Designing a nanobody against a ferredoxin's histidine loop

A histidine in an exposed loop is the most distinctive feature of this site. The target is the ferredoxin subunit of a non-heme iron oxygenase from a Candidatus Aenigmatarchaeota archaeon, and proteins of this kind pass electrons to their partner oxygenase.

Target sequence: MEVKIGKLSDFTEGKMQKVIVNGKDLLVVNIGGTIYSIDDLCTHEECSLADGFIRGEVVTCPCHLAQFNVKTGKKVANPATGVNIADESSFKVKVENNEVFVEV

The binder is a nanobody, and its residues are numbered sequentially along the chain shown, not by an antibody scheme.

Starting binder: QVQLVESGGGSVQAGGSLRLSCAASGNIVRPITMGWFRQGPGKEREGVASIRSSSGSAYYTDSVKGRFTISQDNAKNTIYLQMNSLKPEDTAMYFCAGLFTIRTSSGPPEKGFYWGRGTQVTVSS

Structure prediction before any mutation:
Amino acid sequence: MEVKIGKLSDFTEGKMQKVIVNGKDLLVVNIGGTIYSIDDLCTHEECSLADGFIRGEVVTCPCHLAQFNVKTGKKVANPATGVNIADESSFKVKVENNEVFVEV
Amino acid sequence: QVQLVESGGGSVQAGGSLRLSCAASGNIVRPITMGWFRQGPGKEREGVASIRSSSGSAYYTDSVKGRFTISQDNAKNTIYLQMNSLKPEDTAMYFCAGLFTIRTSSGPPEKGFYWGRGTQVTVSS
């Protein structure tokens, strides 16, 4: 199901935003003009990734410093606790007529 | 810009102790979360311990629980790792990492994440 989440201009390059779609928290980020989305809840202890830090395509969770690739959802680093965590789910994003849609 | 500098590494016999320090300097408003990671020979970097700066809540990987203690001195933007009952498998390069609220020249504070350069710990049997 495709859901409109805003206009392309709403998503500033290099900035993270949390968007709620059908009760699901999504992290949305603009990298190089392309919009990507993964689950916003860190797979470790459900901290919001949008409250963390992003550099390039890697987001760092603020709670225990787990890291994920925002293009793919793949884990880049387990948290500082050493717990082995799962990847984040990624979501397909489409831009049509400067409107941004996510498939959930 | 923030710089993290680790110190306190060295060589020790099994059963010994070491205390690591990581001092953060630069345009810091406050730490958010700081932690220790390590990378042993031929291994991937792994988390060891972390501390949430506001609450002081500490978390540890299972292999170091009861032996290592993370602590903080927020006035100095410094964390410590007291490592007791050291084992040869604790041999690794230990890296500090941290997420900070940082000052900007003309806008609201932002977040920044930084790694230290590491300090070597070698535990001989």

The histidine is H64 of the target. Beside it lie P62, C63 and the greasy L65, with F53, R55 and T60 on neighboring strands and a loop running from V76 to G82. The site is therefore mostly nonpolar, with a few charged or polar spots such as D51, R55 and Q67. Structures and outcomes alike are computed, not measured, so every effect on binding described here is a prediction.

Each trial changes the parent, meaning the best design at that point. An edit is carried forward only if the new design ranks better.

1. What happens if T33Y + K111M puts a large aromatic ring in CDR1 and removes a charge from CDR3? The pair is predicted to impair binding severely, and the parent stays. In the parent, T33 hydrogen-bonds to the backbone of P62 and rests against L65, while K111 hydrogen-bonds to the backbone of D51 and touches F53. With both edits, the model finds no reliable placement. Methionine cannot replace lysine's polar contact, and tyrosine may be too big, but the trial cannot separate the two.

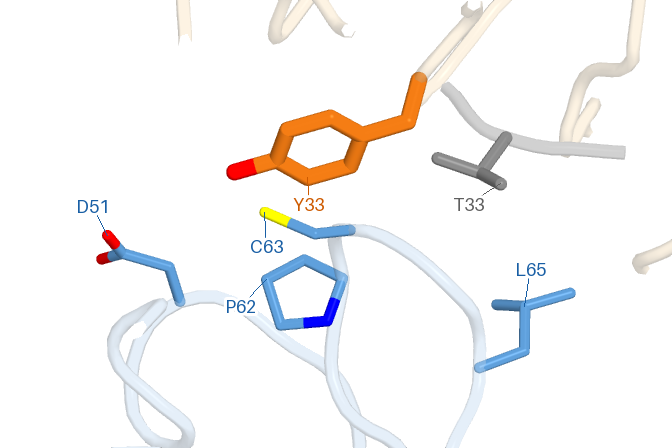
The T33Y edit in close-up, with the old side chain gray, the new one orange and target residues D51, P62, C63 and L65 blue. Each close-up shows one of several predicted models, with close polar atoms joined by dashes; the text goes by what most predictions agree on, which may be fewer bonds.

2. Does position 33 accept a ring without a hydroxyl, if F113 becomes histidine as well? T33F + F113H is a far poorer predicted binder, so the parent is kept. F113, in CDR3, lies against F53, T60 and L65 of the target, and its backbone hydrogen-bonds to R55. Again no dependable pose emerges. Histidine is more polar than phenylalanine and probably suits this greasy patch less well, though the bulk added at 33 could equally be to blame.

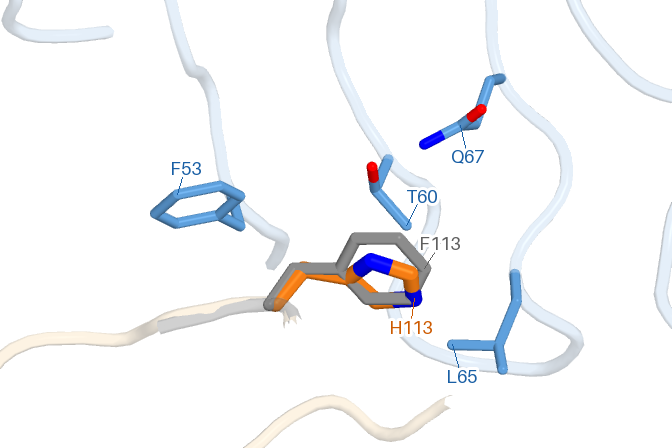
The F113H edit laid onto the parent's pose, near target residues F53, T60, L65 and Q67.

3. Can a greasy side chain without a ring serve at 113? With P109L + F113L, predicted binding is about unchanged, and the parent stays. P109 has no steady contact with the target, and neither does its leucine replacement. L113 still covers F53 and T60 but gives up L65 and the backbone hydrogen bond to R55. Leucine's nonpolar character may make up for the missing ring, if P109L is as neutral as its lack of contacts suggests.

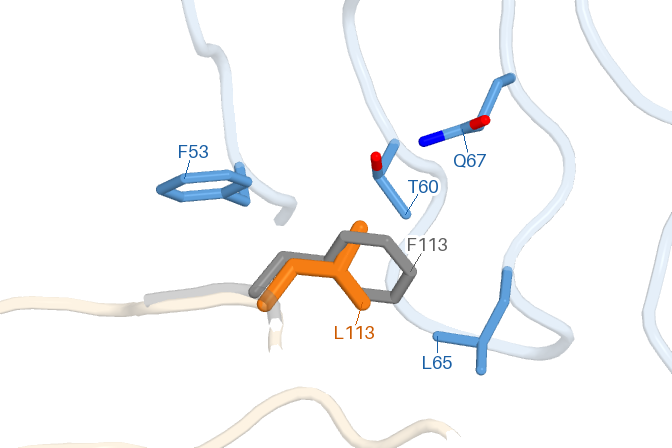
The F113L edit, facing target residues F53, T60, L65 and Q67.

4. Is there room for a charge at position 35? G35D, a single edit, ranks far worse, and the parent is unchanged. G35 sits in CDR1 and only grazes L65 of the target. With aspartate there, the model loses any trustworthy pose. The likely reason is that a negative charge is costly beside a greasy leucine, in a spot where glycine had no side chain at all.

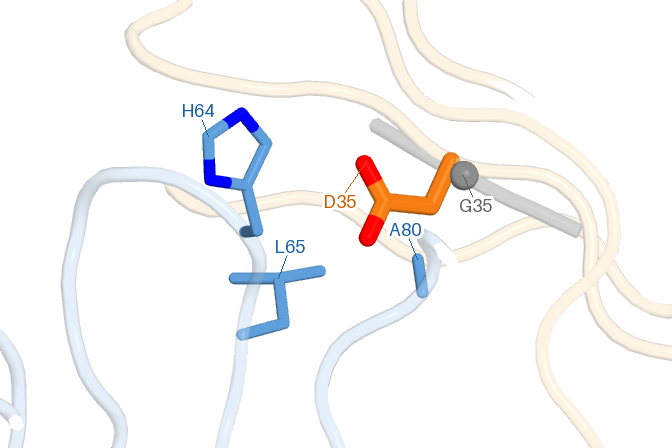
The G35D edit, with target residues H64, L65 and A80.

5. What if two CDR2 side chains shrink together, through S50A + Y59T? This pair is predicted to improve binding, and it becomes the parent. S50 makes slight contact with H64, A80 and T81, and Y59 lies against H64 and T81. Afterward A50 grazes H64 and A80, while T59 touches H64 and T81 only lightly. Contact is lost, not gained, so the contacts do not explain the improvement, and the two edits share the credit.

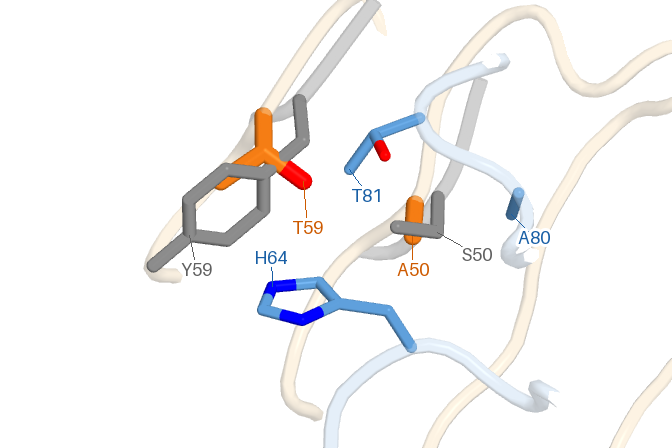
The S50A and Y59T edits, beside target residues H64, A80 and T81.

6. What does a negative charge do at position 114, near the target's arginine? Y114D is a better predicted binder than the parent and is carried forward. Y114, at the end of CDR3, makes only light contact with R55, and so does D114. The contact list hardly moves, but the chemistry does: aspartate is negative and arginine positive, so attraction between opposite charges is a reasonable inference.

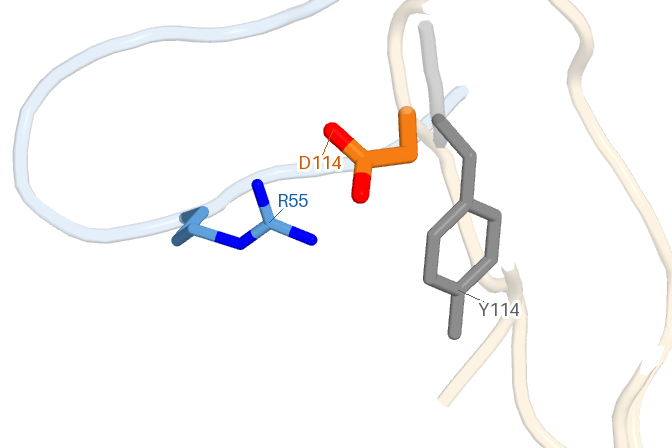
The Y114D edit, next to target residue R55.

7. Can the binder do without its CDR2 arginine while F113 turns polar? R52I + F113N is predicted to impair binding severely, and the parent stays. R52 lies against C63, which I52 merely grazes. N113 keeps F53 but loses T60, L65, Q67 and the backbone hydrogen bond to R55. Small, polar asparagine probably covers this greasy patch poorly, but the loss of arginine may matter just as much.

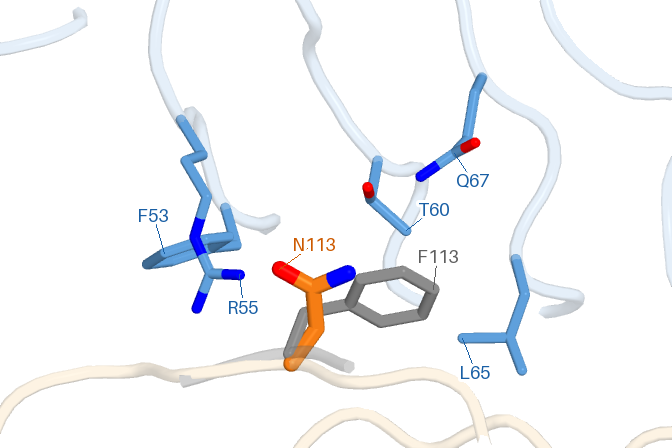
The F113N edit, with target residues F53, R55, T60, L65 and Q67.

8. Does it matter which positive residue sits at 111? For K111R, predicted binding is about the same, so the parent is kept. K111 hydrogen-bonds to the backbone of D51 and also rests against that residue. R111 keeps the hydrogen bond and leans on F53 instead. Both side chains are long and positively charged, which probably explains why the swap is nearly neutral beside an acidic residue.

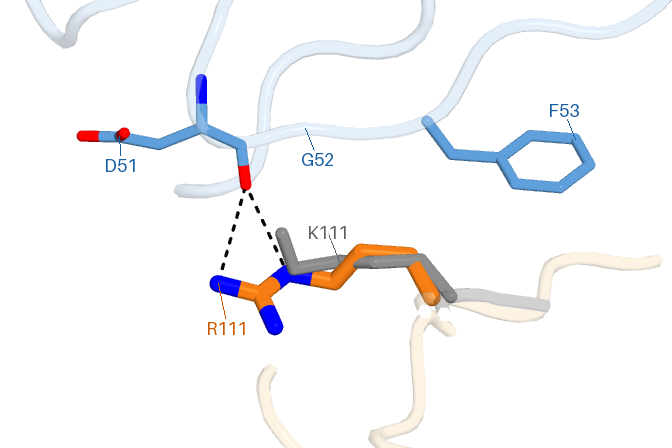
The K111R edit, near target residues D51, G52 and F53.

9. If phenylalanine works at 113, would a larger aromatic do more? F113W on its own ranks far worse, and the parent remains. W113 still covers F53, T60 and L65 and keeps the backbone hydrogen bond to R55; only the contact with Q67 goes. That small change does not account for so large a drop. Tryptophan's extra size may strain the fit, but this is a guess.

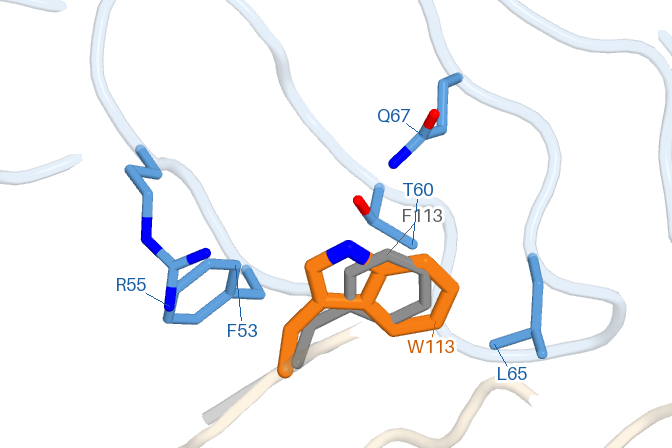
The F113W edit, with target residues F53, R55, T60, L65 and Q67.

10. Would a bigger greasy side chain at position 97 make better use of L65? A97V is a poorer predicted binder, and the parent stays. A97, at the start of CDR3, just grazes L65, and V97 does press against it. However, F37 and F113 of the binder both lose their own contact with that leucine. The added bulk seems to displace neighbors that were already covering L65.

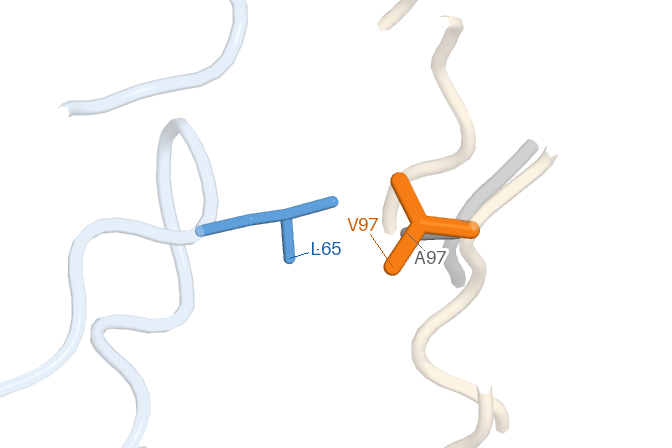
The A97V edit, beside target residue L65.

11. Does filling space from two sides, with A50I + A97M, fare differently? Predicted binding is greatly reduced, and the edits are dropped. I50 gains firm contact with H64, L65 and A80, and M97 with L65. In exchange, F37 loses P79, F113 loses L65, and A49 loses its backbone hydrogen bond with A80. The two larger side chains probably crowd the interface, though their effects cannot be told apart.

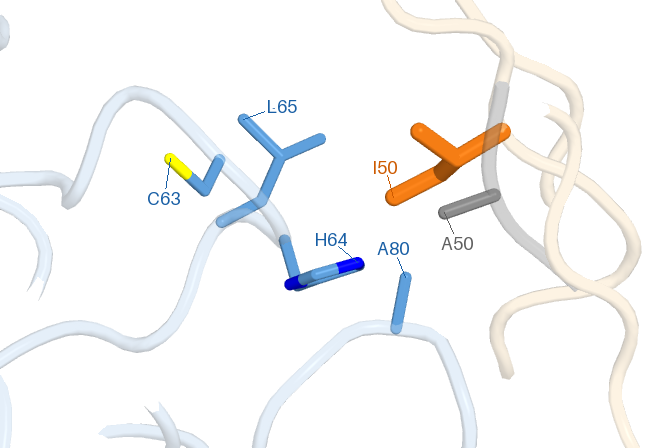
The A50I edit, with target residues C63, H64, L65 and A80.

12. What if position 33 turns greasy while 113 loses its side chain altogether? T33V + F113G is predicted to improve binding, and it becomes the parent. V33 keeps L65 but gives up the hydrogen bond to P62, and G113 only grazes F53. The whole pose shifts: F37 leaves L65, P79 and A80, while R45 gains a hydrogen bond to Q67 and contacts with V76 and A77. The new arginine contacts may offset the losses, and neither edit can claim the result alone.

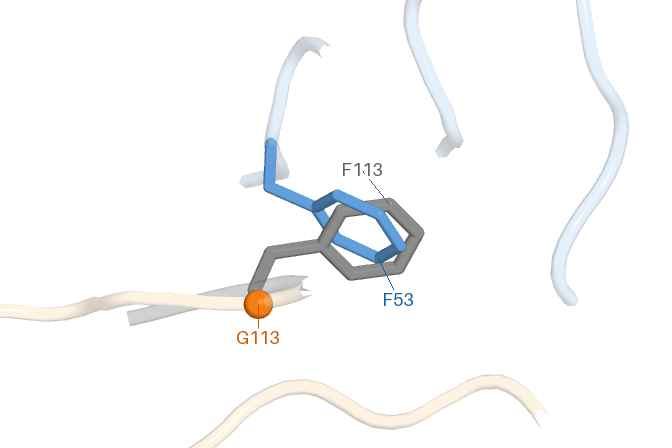
The F113G edit, with the old binder laid onto the new pose beside target residue F53.

13. In this shifted pose, is there space for G35A + T59F? The pair ranks far worse, and the parent stays. T59 now lies against H64 and T81 and hydrogen-bonds to the backbone of A80. F59 keeps the packing but cannot make that bond, since its side chain is nonpolar. A35 gains L65, yet backbone hydrogen bonds from G47 to N78 and from Y60 to A80 disappear. Which edit does more harm is unclear.

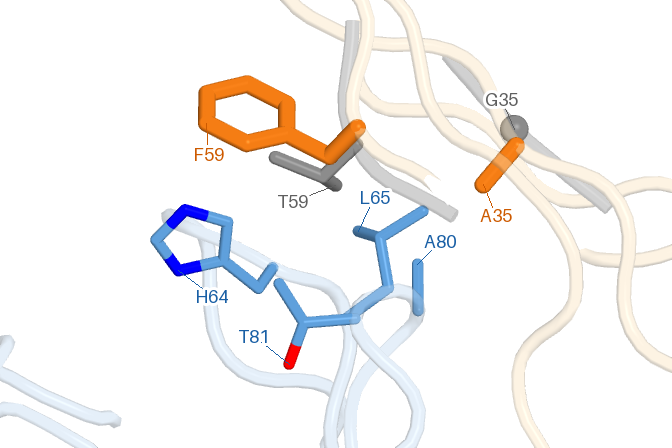
The G35A and T59F edits, near target residues H64, L65, A80 and T81.

14. Does a CDR3 residue away from the target matter? With P108T, predicted binding is about unchanged, and the parent is kept. Neither P108 nor T108 has a steady contact with the target, so a near-neutral result is unsurprising.

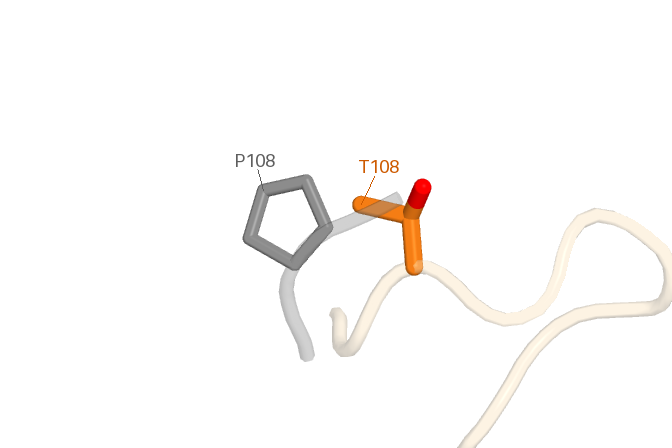
The P108T edit, with no target residue close enough to be drawn.

15. What does proline do at position 97? A97P is a better predicted binder and becomes the parent. Both A97 and P97 graze F53 and L65, without firm packing in either case. The contacts therefore leave the gain unexplained.

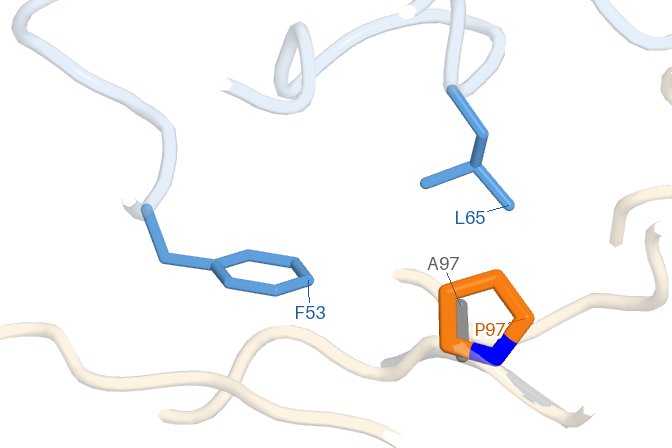
The A97P edit, beside target residues F53 and L65.

16. What if that proline reverts while a greasy side chain is added nearby, as P97A + G112I? The double edit is predicted to impair binding, so the parent stands. A97 keeps a light touch on F53 but loses L65, and I112 has no steady contact where G112 had grazed F53. The drop fits the preference for proline seen in the previous trial, though G112I may add to it.

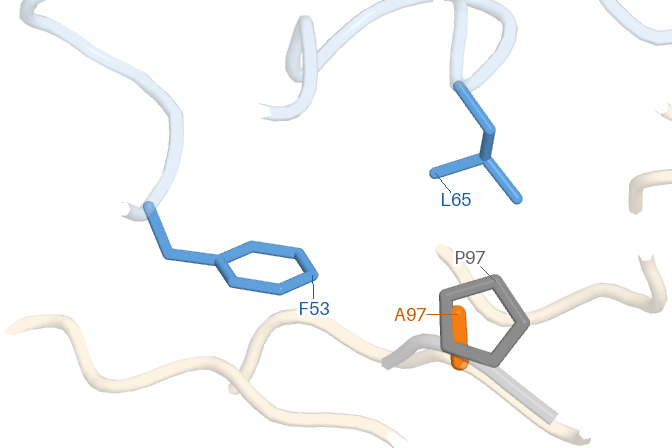
The P97A edit, with target residues F53 and L65.

The best design overall is the parent from trial 15, which carries T33V, S50A, Y59T, A97P, F113G and Y114D. It ranks far better than the starting binder.

Final binder: QVQLVESGGGSVQAGGSLRLSCAASGNIVRPIVMGWFRQGPGKEREGVAAIRSSSGSATYTDSVKGRFTISQDNAKNTIYLQMNSLKPEDTAMYFCPGLFTIRTSSGPPEKGGDWGRGTQVTVSS

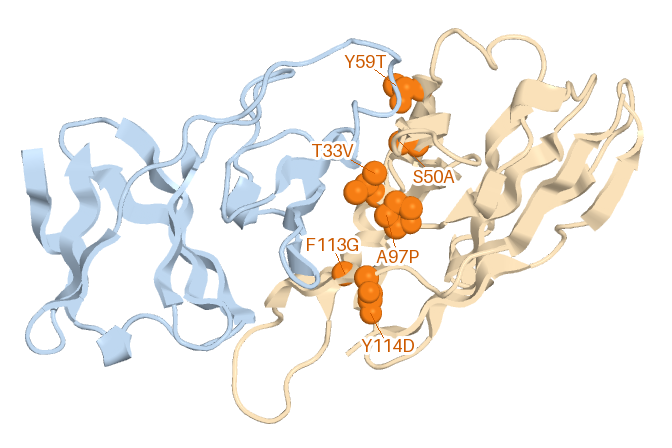
The whole final complex, with the target pale blue, the binder pale orange and the side chains that differ from the start shown as orange spheres.

What does this target want from a binder? Around P62 and L65, the predictions favor a small side chain at 33: valine serves in the final design, while both versions with a large ring there fail, each alongside another edit. Position 35 is best left as glycine, since aspartate alone is very harmful. Position 50 seems to want something small, and 97 favors proline over alanine, with valine worse still.

Near the histidine loop, threonine at 59 touches H64 and T81 and hydrogen-bonds to the backbone of A80. R52 hydrogen-bonds to the backbone of P62 and C63, so a long polar side chain looks worth keeping, although its loss was tested only with another edit. R45 reaches Q67, V76 and A77, and L99 covers G52, F53 and P62; neither was varied.

At R55, an acidic residue suits the site: D114 forms a salt bridge there in the final model. Position 113 resists a simple rule. Leucine is tolerated and glycine belongs to the best design, each tested with a partner edit, yet tryptophan alone is costly. At 111, lysine and arginine are interchangeable in the earlier pose, but the final interface shows no contact from that lysine.

The predictions advise against adding bulk wherever a gap appears. Extra contact with L65 repeatedly comes with losses elsewhere, so check what the neighbors give up before counting a new contact as a gain.